# Nanobody mutants against a YraN family protein from Luteibacter

Target sequence: MHENIRSTLARRVIGDRYEDAARLYLEDHGLRFVRANFLCRFGEVDLVMLEREVLVFIEVRYRRSGSYGGALASVTKAKQQRLISTAHVWFAAHPWDAGRPCRFDVMAFEGDTVEWVRGAFDA

Starting nanobody (both chains numbered sequentially): DVQLVESGGGVVQPGGSLRLSCVASGYTLDDARTGWYRQAPGKEREKVAHILPFNITYYADSAKGRFTISRDESKNTVYLQMNSLRPEDTAAYYCRARNVRANRDYWGQGTLVTVSS

This is the structural model for those sequences.
């Protein structure tokens, strides 16, 4: 499927708004911001944050009201594997974080609600 | 360019209610987290309640069940309805806006709430 530049930019703007909301929500819950949109050849992590000593890799999703299942169900096994691979690249690039425990969270926005699944899947 | 103007503070008896207003200008409510902090004399400023983009809300433990945050987009205004007020709620209440994309925080001047017999 071929998309024009404007359609791609519009999706990026919408995604940025949800990522900003996710960051603000997590900061309210005591997490500290590290990085947004960490990109490597294997994929992208929407947010990297710290909860005390735990490095948290976060996938942000958004959907129409009444769509389907929970936040974890919206993240395919293939996407989970790409997130795990991207986290590995993070640790290789940031040796000061070596030895930190980590986890993968999913945040799903629907209307005026958010579902936050802590430790949604294992590496 | 961003301004936050609080109002609605006053003196009230324990068990009473007040509604605080924060009129925002220079940004739209969907672009920032807007909410309330308070500071009692001699104490550190603490979170009370926030309203986030997409009408997501957050409440500190001290506010849950007694306070309700809401917004009116047509007036670019955020409200804090405070019910069942207690003497320990006495503080200056400040509106704050945080925009992570602009990496900026903005504070209002505050409105005083006093809960006493």
């Amino acid at each position: 499927m071929h998309e024009n530049i404007r359609s791609t930019l519009a999706r990026r703007v919408i995604g940025d708004r949800y990522e900003d909301a996710a960051r603000l929500y997590l900061e309210d819950h005591g997490l500290r911001f590290v990085r947004a949109n960490f990109l490597c050849r294997f994929g992208e992590v929407d947010l990297v944050m710290l909860e005390r000593e735990v490095l948290v890799f976060i996938e942000v999703r958004y959907r129409r009201s009444g769509s389907y299942g929970g936040a974890l169900a919206s993240v395919t096994k293939a996407k989970q594997q790409r997130l795990i691979s991207t986290a590995h690249v993070w640790f290789a690039a940031h040796p000061w974080d070596a030895g930190r425990p980590c986890r993968f969270d999913v945040m799903a926005f629907e209307g005026d609600t958010v579902e936050w699944v802590r430790g949604a899947f294992d590496a | 360019d961003v301004q936050l103007v609080e109002s609605g503070g006053g003196v009230v008896q324990p068990g009473g209610s007040l509604r605080l207003s924060c009129v925002a200008s220079g940004y739209t409510l969907d672009d920032a987290r807007t909410g309330w902090y308070r500071q009692a004399p001699g104490k550190e400023r603490e979170k009370v309640a926030h309203i986030l983009p997409f009408n997501i809300t957050y409440y500190a433990d001290s506010a849950k069940g007694r306070f309700t945050i809401s917004r009116d987009e047509s007036k670019n205004t955020v409200y804090l309805q405070m019910n069942s007020l207690r003497p320990e709620d006495t503080a200056a209440y400040y509106c704050r806006a945080r925009n992570v994309r602009a990496n900026r925080d903005y504070w209002g001047q505050g409105t005083l709430v006093t809960v006493s017999s």

All structures here were modelled, and every effect on binding is a prediction drawn from them, not a measurement.

## 1. Mutant V100G

With V100G introduced, the predicted verdict for binding was impairment, so the starting design remained the incumbent. In the binder's CDR3 loop, V100 had rested against target D20, R23 and L24. Glycine offered only a backbone hydrogen bond to R23, apparently poor compensation, and binder R33 and K47 lost contacts with target D28.

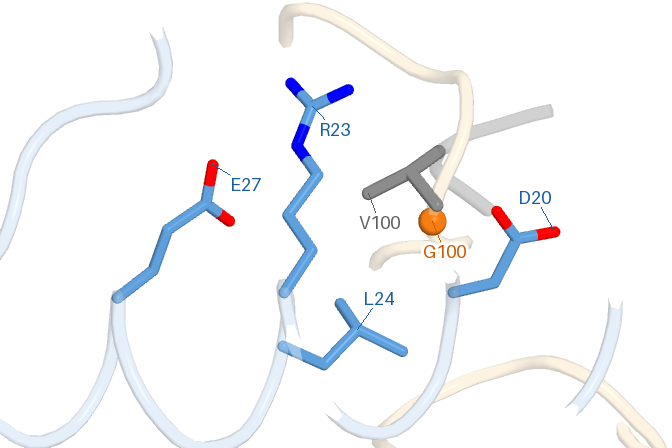
V100G beside target D20, R23, L24 and E27, with the old side chain gray, the new orange and target residues blue. Only one of the repeated predictions is pictured each time, with dashes for its possible hydrogen bonds; the discussion ignores those that don't recur across predictions.

## 2. Mutant Y58K

With Y58K, the binder's predicted rank fell below the incumbent's. The CDR2 tyrosine had lain against target D28 and H29, hydrogen-bonding to the D28 backbone. Lysine formed a salt bridge with D28 and a hydrogen bond to H29, but binder R33 lost its own bridge to D28, suggesting competition for one carboxylate.

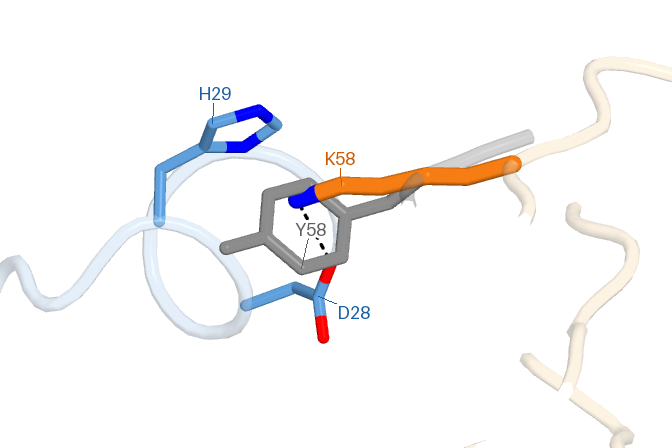
Y58K with target D28 and H29.

## 3. Mutant I56P/V100I

The computed change in binding for I56P with V100I was a large decrease. In CDR2, I56 had covered target Y25, F109, D112, T113 and V114; proline reached only F109 and V114. Since I100 kept valine's partners, the shorter, backbone-constraining proline was the likelier cause.

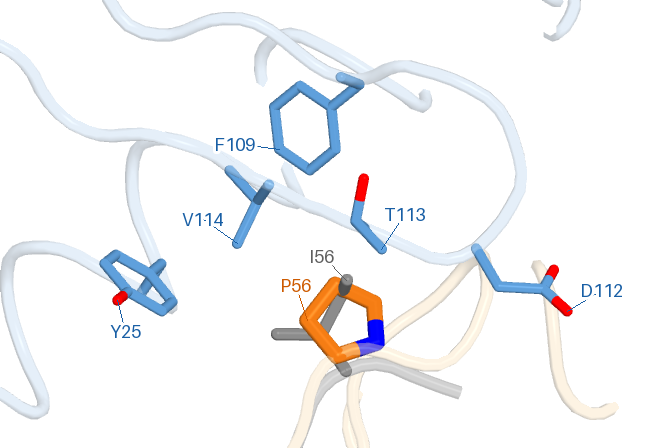
I56P with target Y25, F109, D112, T113 and V114.

## 4. Mutant H50Y/I56R

H50Y and I56R in the binder's CDR2 were predicted to weaken binding greatly. H50 had hydrogen-bonded to target D28, while I56 occupied a largely hydrophobic patch. Tyrosine added bulk and arginine added charge, but the mutant could not be placed reliably, so its contacts offered no explanation.

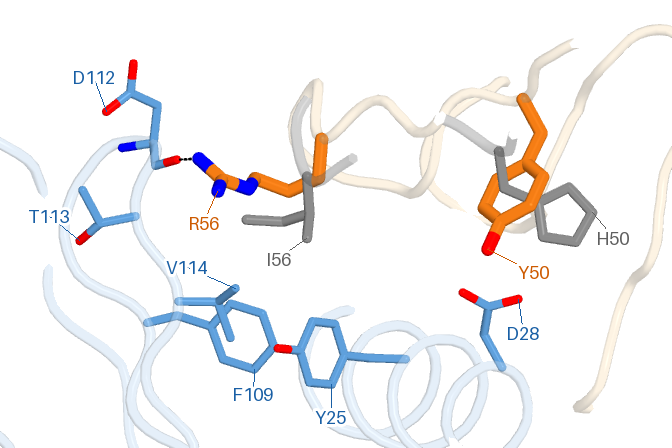
I56R and H50Y with target Y25, D28, F109, D112, T113 and V114.

## 5. Mutant D31P

Against the incumbent, D31P was predicted to bind more weakly. This CDR1 mutation traded a salt bridge with target R17 for contact with D20, and binder I56 lost touch with target D112 and T113. Both the missing charge and a stiffer loop may have contributed.

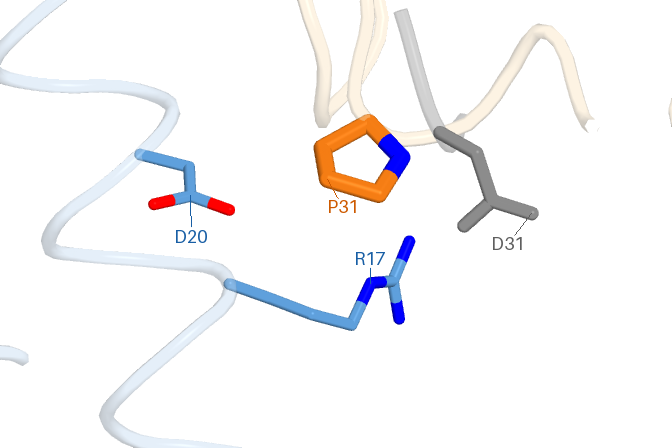
D31P with target R17 and D20.

## 6. Mutant Y58E/N99S

Relative to the incumbent, Y58E with N99S made the modelled interaction stronger, and both were carried forward. Glutamate gave up tyrosine's contacts and settled against target Y25, despite the like charge of nearby D28. Binder D30 replaced D31 in the salt bridge to target R17. CDR3 position 99 made no steady contact before or after, and the contacts did not clearly explain the gain.

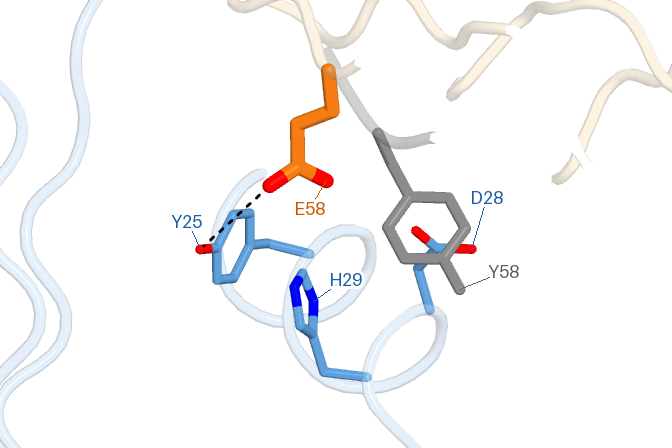
Y58E with target Y25, D28 and H29.

## 7. Mutant I56M/E58Q

When I56M and E58Q were introduced, the predicted verdict was severe impairment. Methionine kept isoleucine's partners except target T113. Glutamine moved from target Y25 to D28, and binder D30 lost its bridge to R17. Removing a like charge thus did not guarantee a benefit, though neither mutation could be blamed separately.

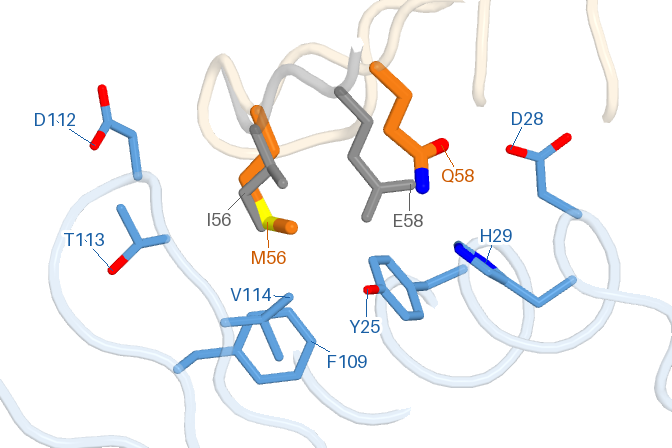
I56M and E58Q with target Y25, D28, H29, F109, D112, T113 and V114.

## 8. Mutant F54R/E58Q

With F54R and E58Q, the binder was predicted to rank far below the incumbent. F54 in CDR2 had nestled against target R17, Y18 and A21, and E58 against Y25. No dependable arrangement of the complex emerged. An arginine beside R17 might have been repelled, but E58Q could also have been responsible.

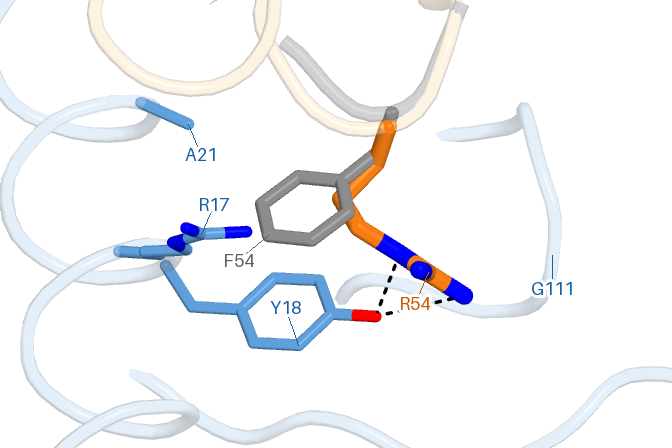
F54R with target R17, Y18, A21 and G111.

## 9. Mutant R98S

For R98S, the computed change in binding was a decrease. The CDR3 arginine had leaned on target L24 and formed a salt bridge with E27; serine merely grazed L24. Those contacts evidently outweighed any repulsion from the target's neighboring R23.

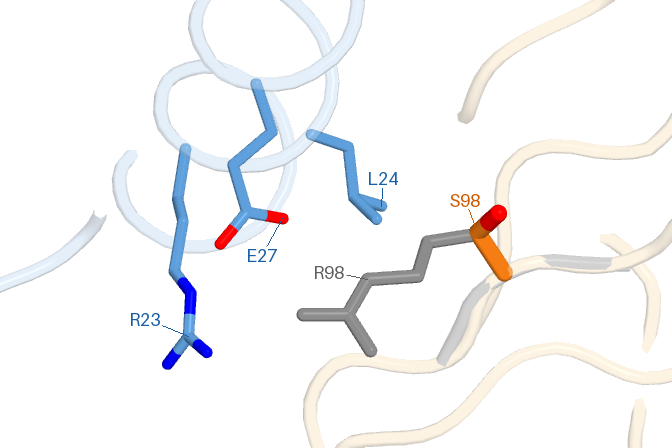
R98S with target R23, L24 and E27.

## 10. Mutant L52F

L52F in the binder was predicted to strengthen binding, and the mutant became the incumbent. The CDR2 leucine had contacted target L24 and Y25. Phenylalanine kept both and reached D28, while binder E58 gained a hydrogen bond to target H29. The broader ring probably covered this stretch of helix more completely.

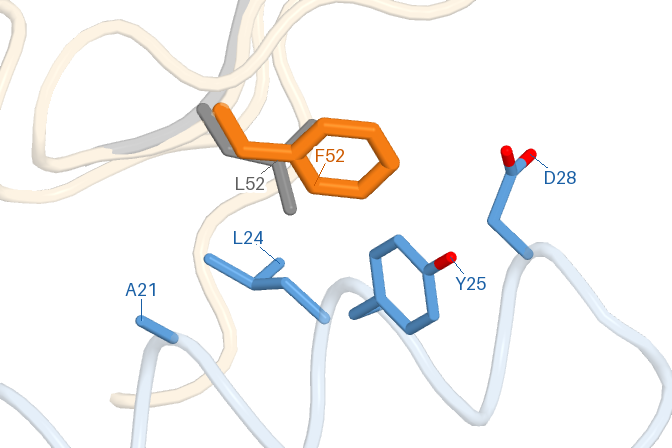
L52F with target A21, L24, Y25 and D28.

## 11. Mutant D30Y/R33P

Compared with the incumbent, D30Y with R33P gave far weaker predicted binding. In CDR1, tyrosine replaced the salt bridge to target R17 with a hydrogen bond and side-chain contact. Proline still touched target L24 but lost arginine's hydrogen bond to that backbone and all contact with D28. Binder R96 formed a new bridge to D28, apparently without making up the loss.

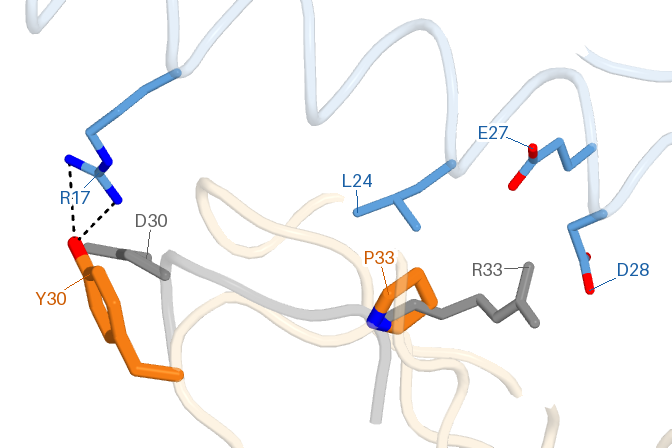
R33P and D30Y with target R17, L24, E27 and D28.

## 12. Mutant F54M/N103I

Relative to the incumbent, F54M with N103I left the modelled interaction about as strong, and neither was kept. Methionine retained target R17 and Y18 but not A21, while CDR3 position 103 lost its faint contact with R23. A new backbone hydrogen bond between binder T57 and target D112 may have offset the salt bridges lost by binder D30 and K47.

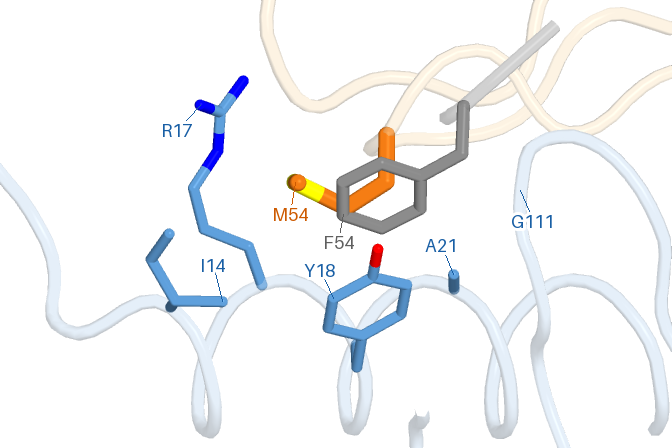
F54M with target I14, R17, Y18, A21 and G111.

## 13. Mutant P53Y/R101K

With P53Y and R101K introduced, the predicted verdict was marked impairment. In CDR2, tyrosine added target R17 and D20 to proline's partners, A21 and L24. However, lysine failed to keep the CDR3 salt bridge to D20, and binder D30 lost its bridge to R17. The bulky ring may have disturbed both pairs, or lysine may have lacked arginine's reach.

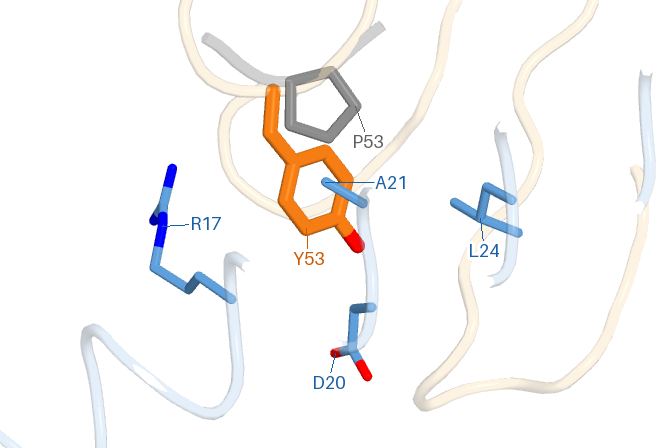
P53Y with target R17, D20, A21 and L24.

## 14. Mutant A32L/R33L

With A32L and R33L, the binder's predicted rank rose above the incumbent's, and both CDR1 mutations were retained. Position 32 only brushed target L24 before and after. L33 gave up arginine's hydrogen bond and salt bridge yet still lay against target L24 and D28. Nonpolar contact plausibly served well here, with binder K47 still pairing with D28, but neither leucine was tested alone.

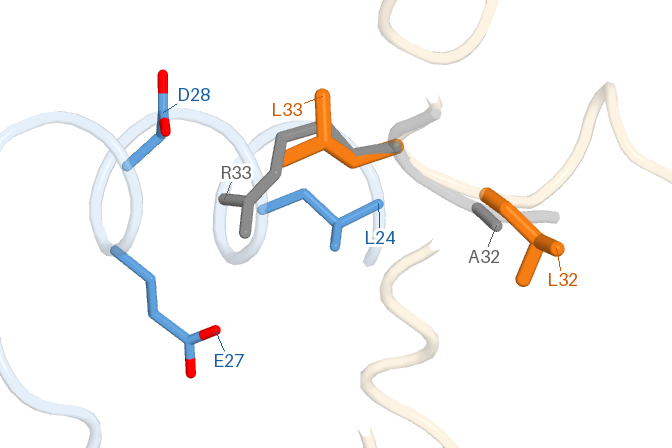
R33L and A32L with target L24, E27 and D28.

## 15. Mutant L33V/N55G

The computed change in binding for L33V with N55G was a decrease. The shorter valine kept target L24 but no longer reached D28. Position 55 in CDR2 only skimmed target D112 as either residue. Lost reach was a plausible cause, although glycine could also have loosened the loop.

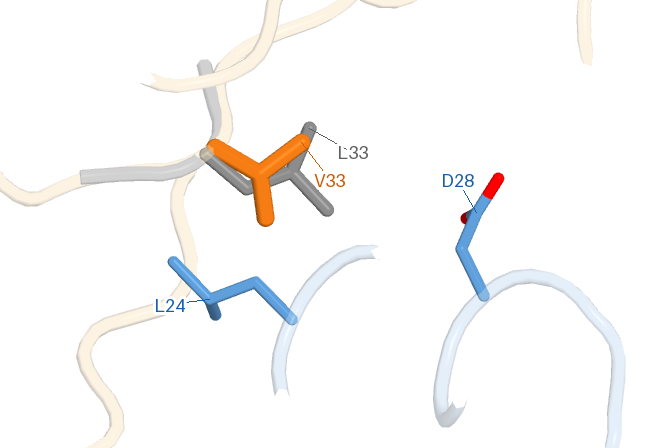
L33V with target L24 and D28.

## 16. Mutant I56G/V100G

I56G and V100G in the binder were predicted to weaken binding sharply. G56 abandoned target F109, T113 and V114 and scarcely met D112, while G100 again offered only a backbone hydrogen bond to target R23. Binder F54 and R101 found new contacts, which seemingly could not replace two branched hydrophobic side chains.

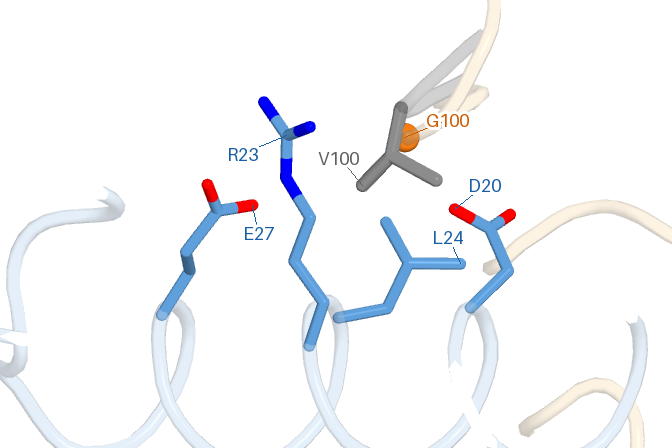
V100G with target D20, R23, L24 and E27.

## 17. Mutant F54L/R98H

Against the incumbent, F54L with R98H was predicted to be far weaker. Leucine held target Y18 but lost R17 and A21. Histidine, shorter than arginine and mostly uncharged, lost the salt bridge and only grazed target L24 and E27. That echoed R98S, and the smaller footprint at 54 may have deepened the loss.

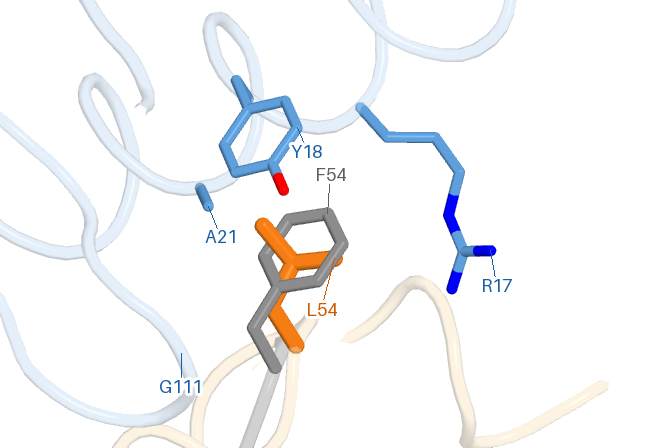
F54L with target R17, Y18, A21 and G111.

## 18. Mutant F52K/F54W

Relative to the incumbent, F52K with F54W made the predicted interaction much weaker. The two phenylalanines had spanned the target helix from R17 to D28. A charge against L24 and Y25, or an oversized ring near A21, might have fitted badly, but the modelled complex was too uncertain to tell.

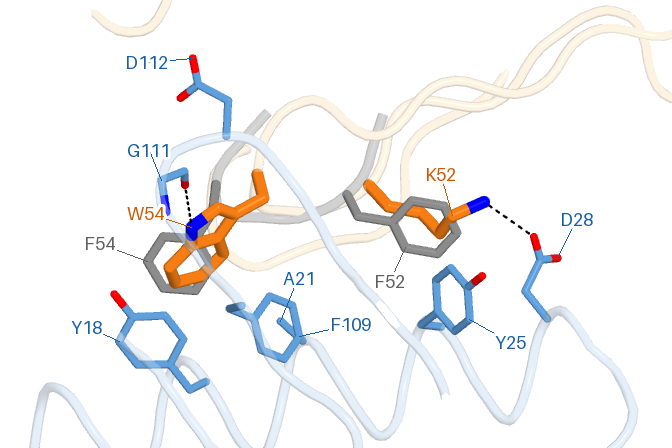
F54W and F52K with target Y18, A21, Y25, D28, F109, G111 and D112.

## What the target wants from a binder

The best design was mutant 14, carrying A32L, R33L, L52F, Y58E and N99S. Its interface was modelled confidently, and its predicted binding was far better than at the start.

Final sequence: DVQLVESGGGVVQPGGSLRLSCVASGYTLDDLLTGWYRQAPGKEREKVAHIFPFNITEYADSAKGRFTISRDESKNTVYLQMNSLRPEDTAAYYCRARSVRANRDYWGQGTLVTVSS

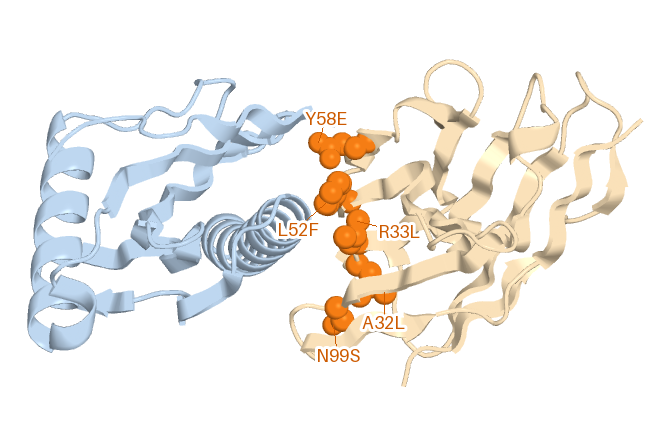
The final complex, with the target pale blue, the binder pale orange and side chains differing from the start as orange spheres.

The predictions favored nonpolar cover along the target helix around A21, L24 and Y25, supplied by binder L33, F52, P53, F54 and V100, with I56 on the strand residues F109, T113 and V114. Methionine appeared tolerable at 54. Around this core, they favored acidic binder residues at 30 and 31 facing target R17, and arginines at 98 and 101 facing E27 and D20. Binder K47 and H50 engaged target D28, while E58 hydrogen-bonded to Y25 and H29.

The predictions disfavored stripping the side chain at 100, shortening R98, and placing proline at 31 or lysine at 58. Less certainly, because the mutations came in pairs, they disfavored replacing I56, shrinking L33, enlarging P53, putting glutamine at 58, or introducing positive charge at 52 or 54.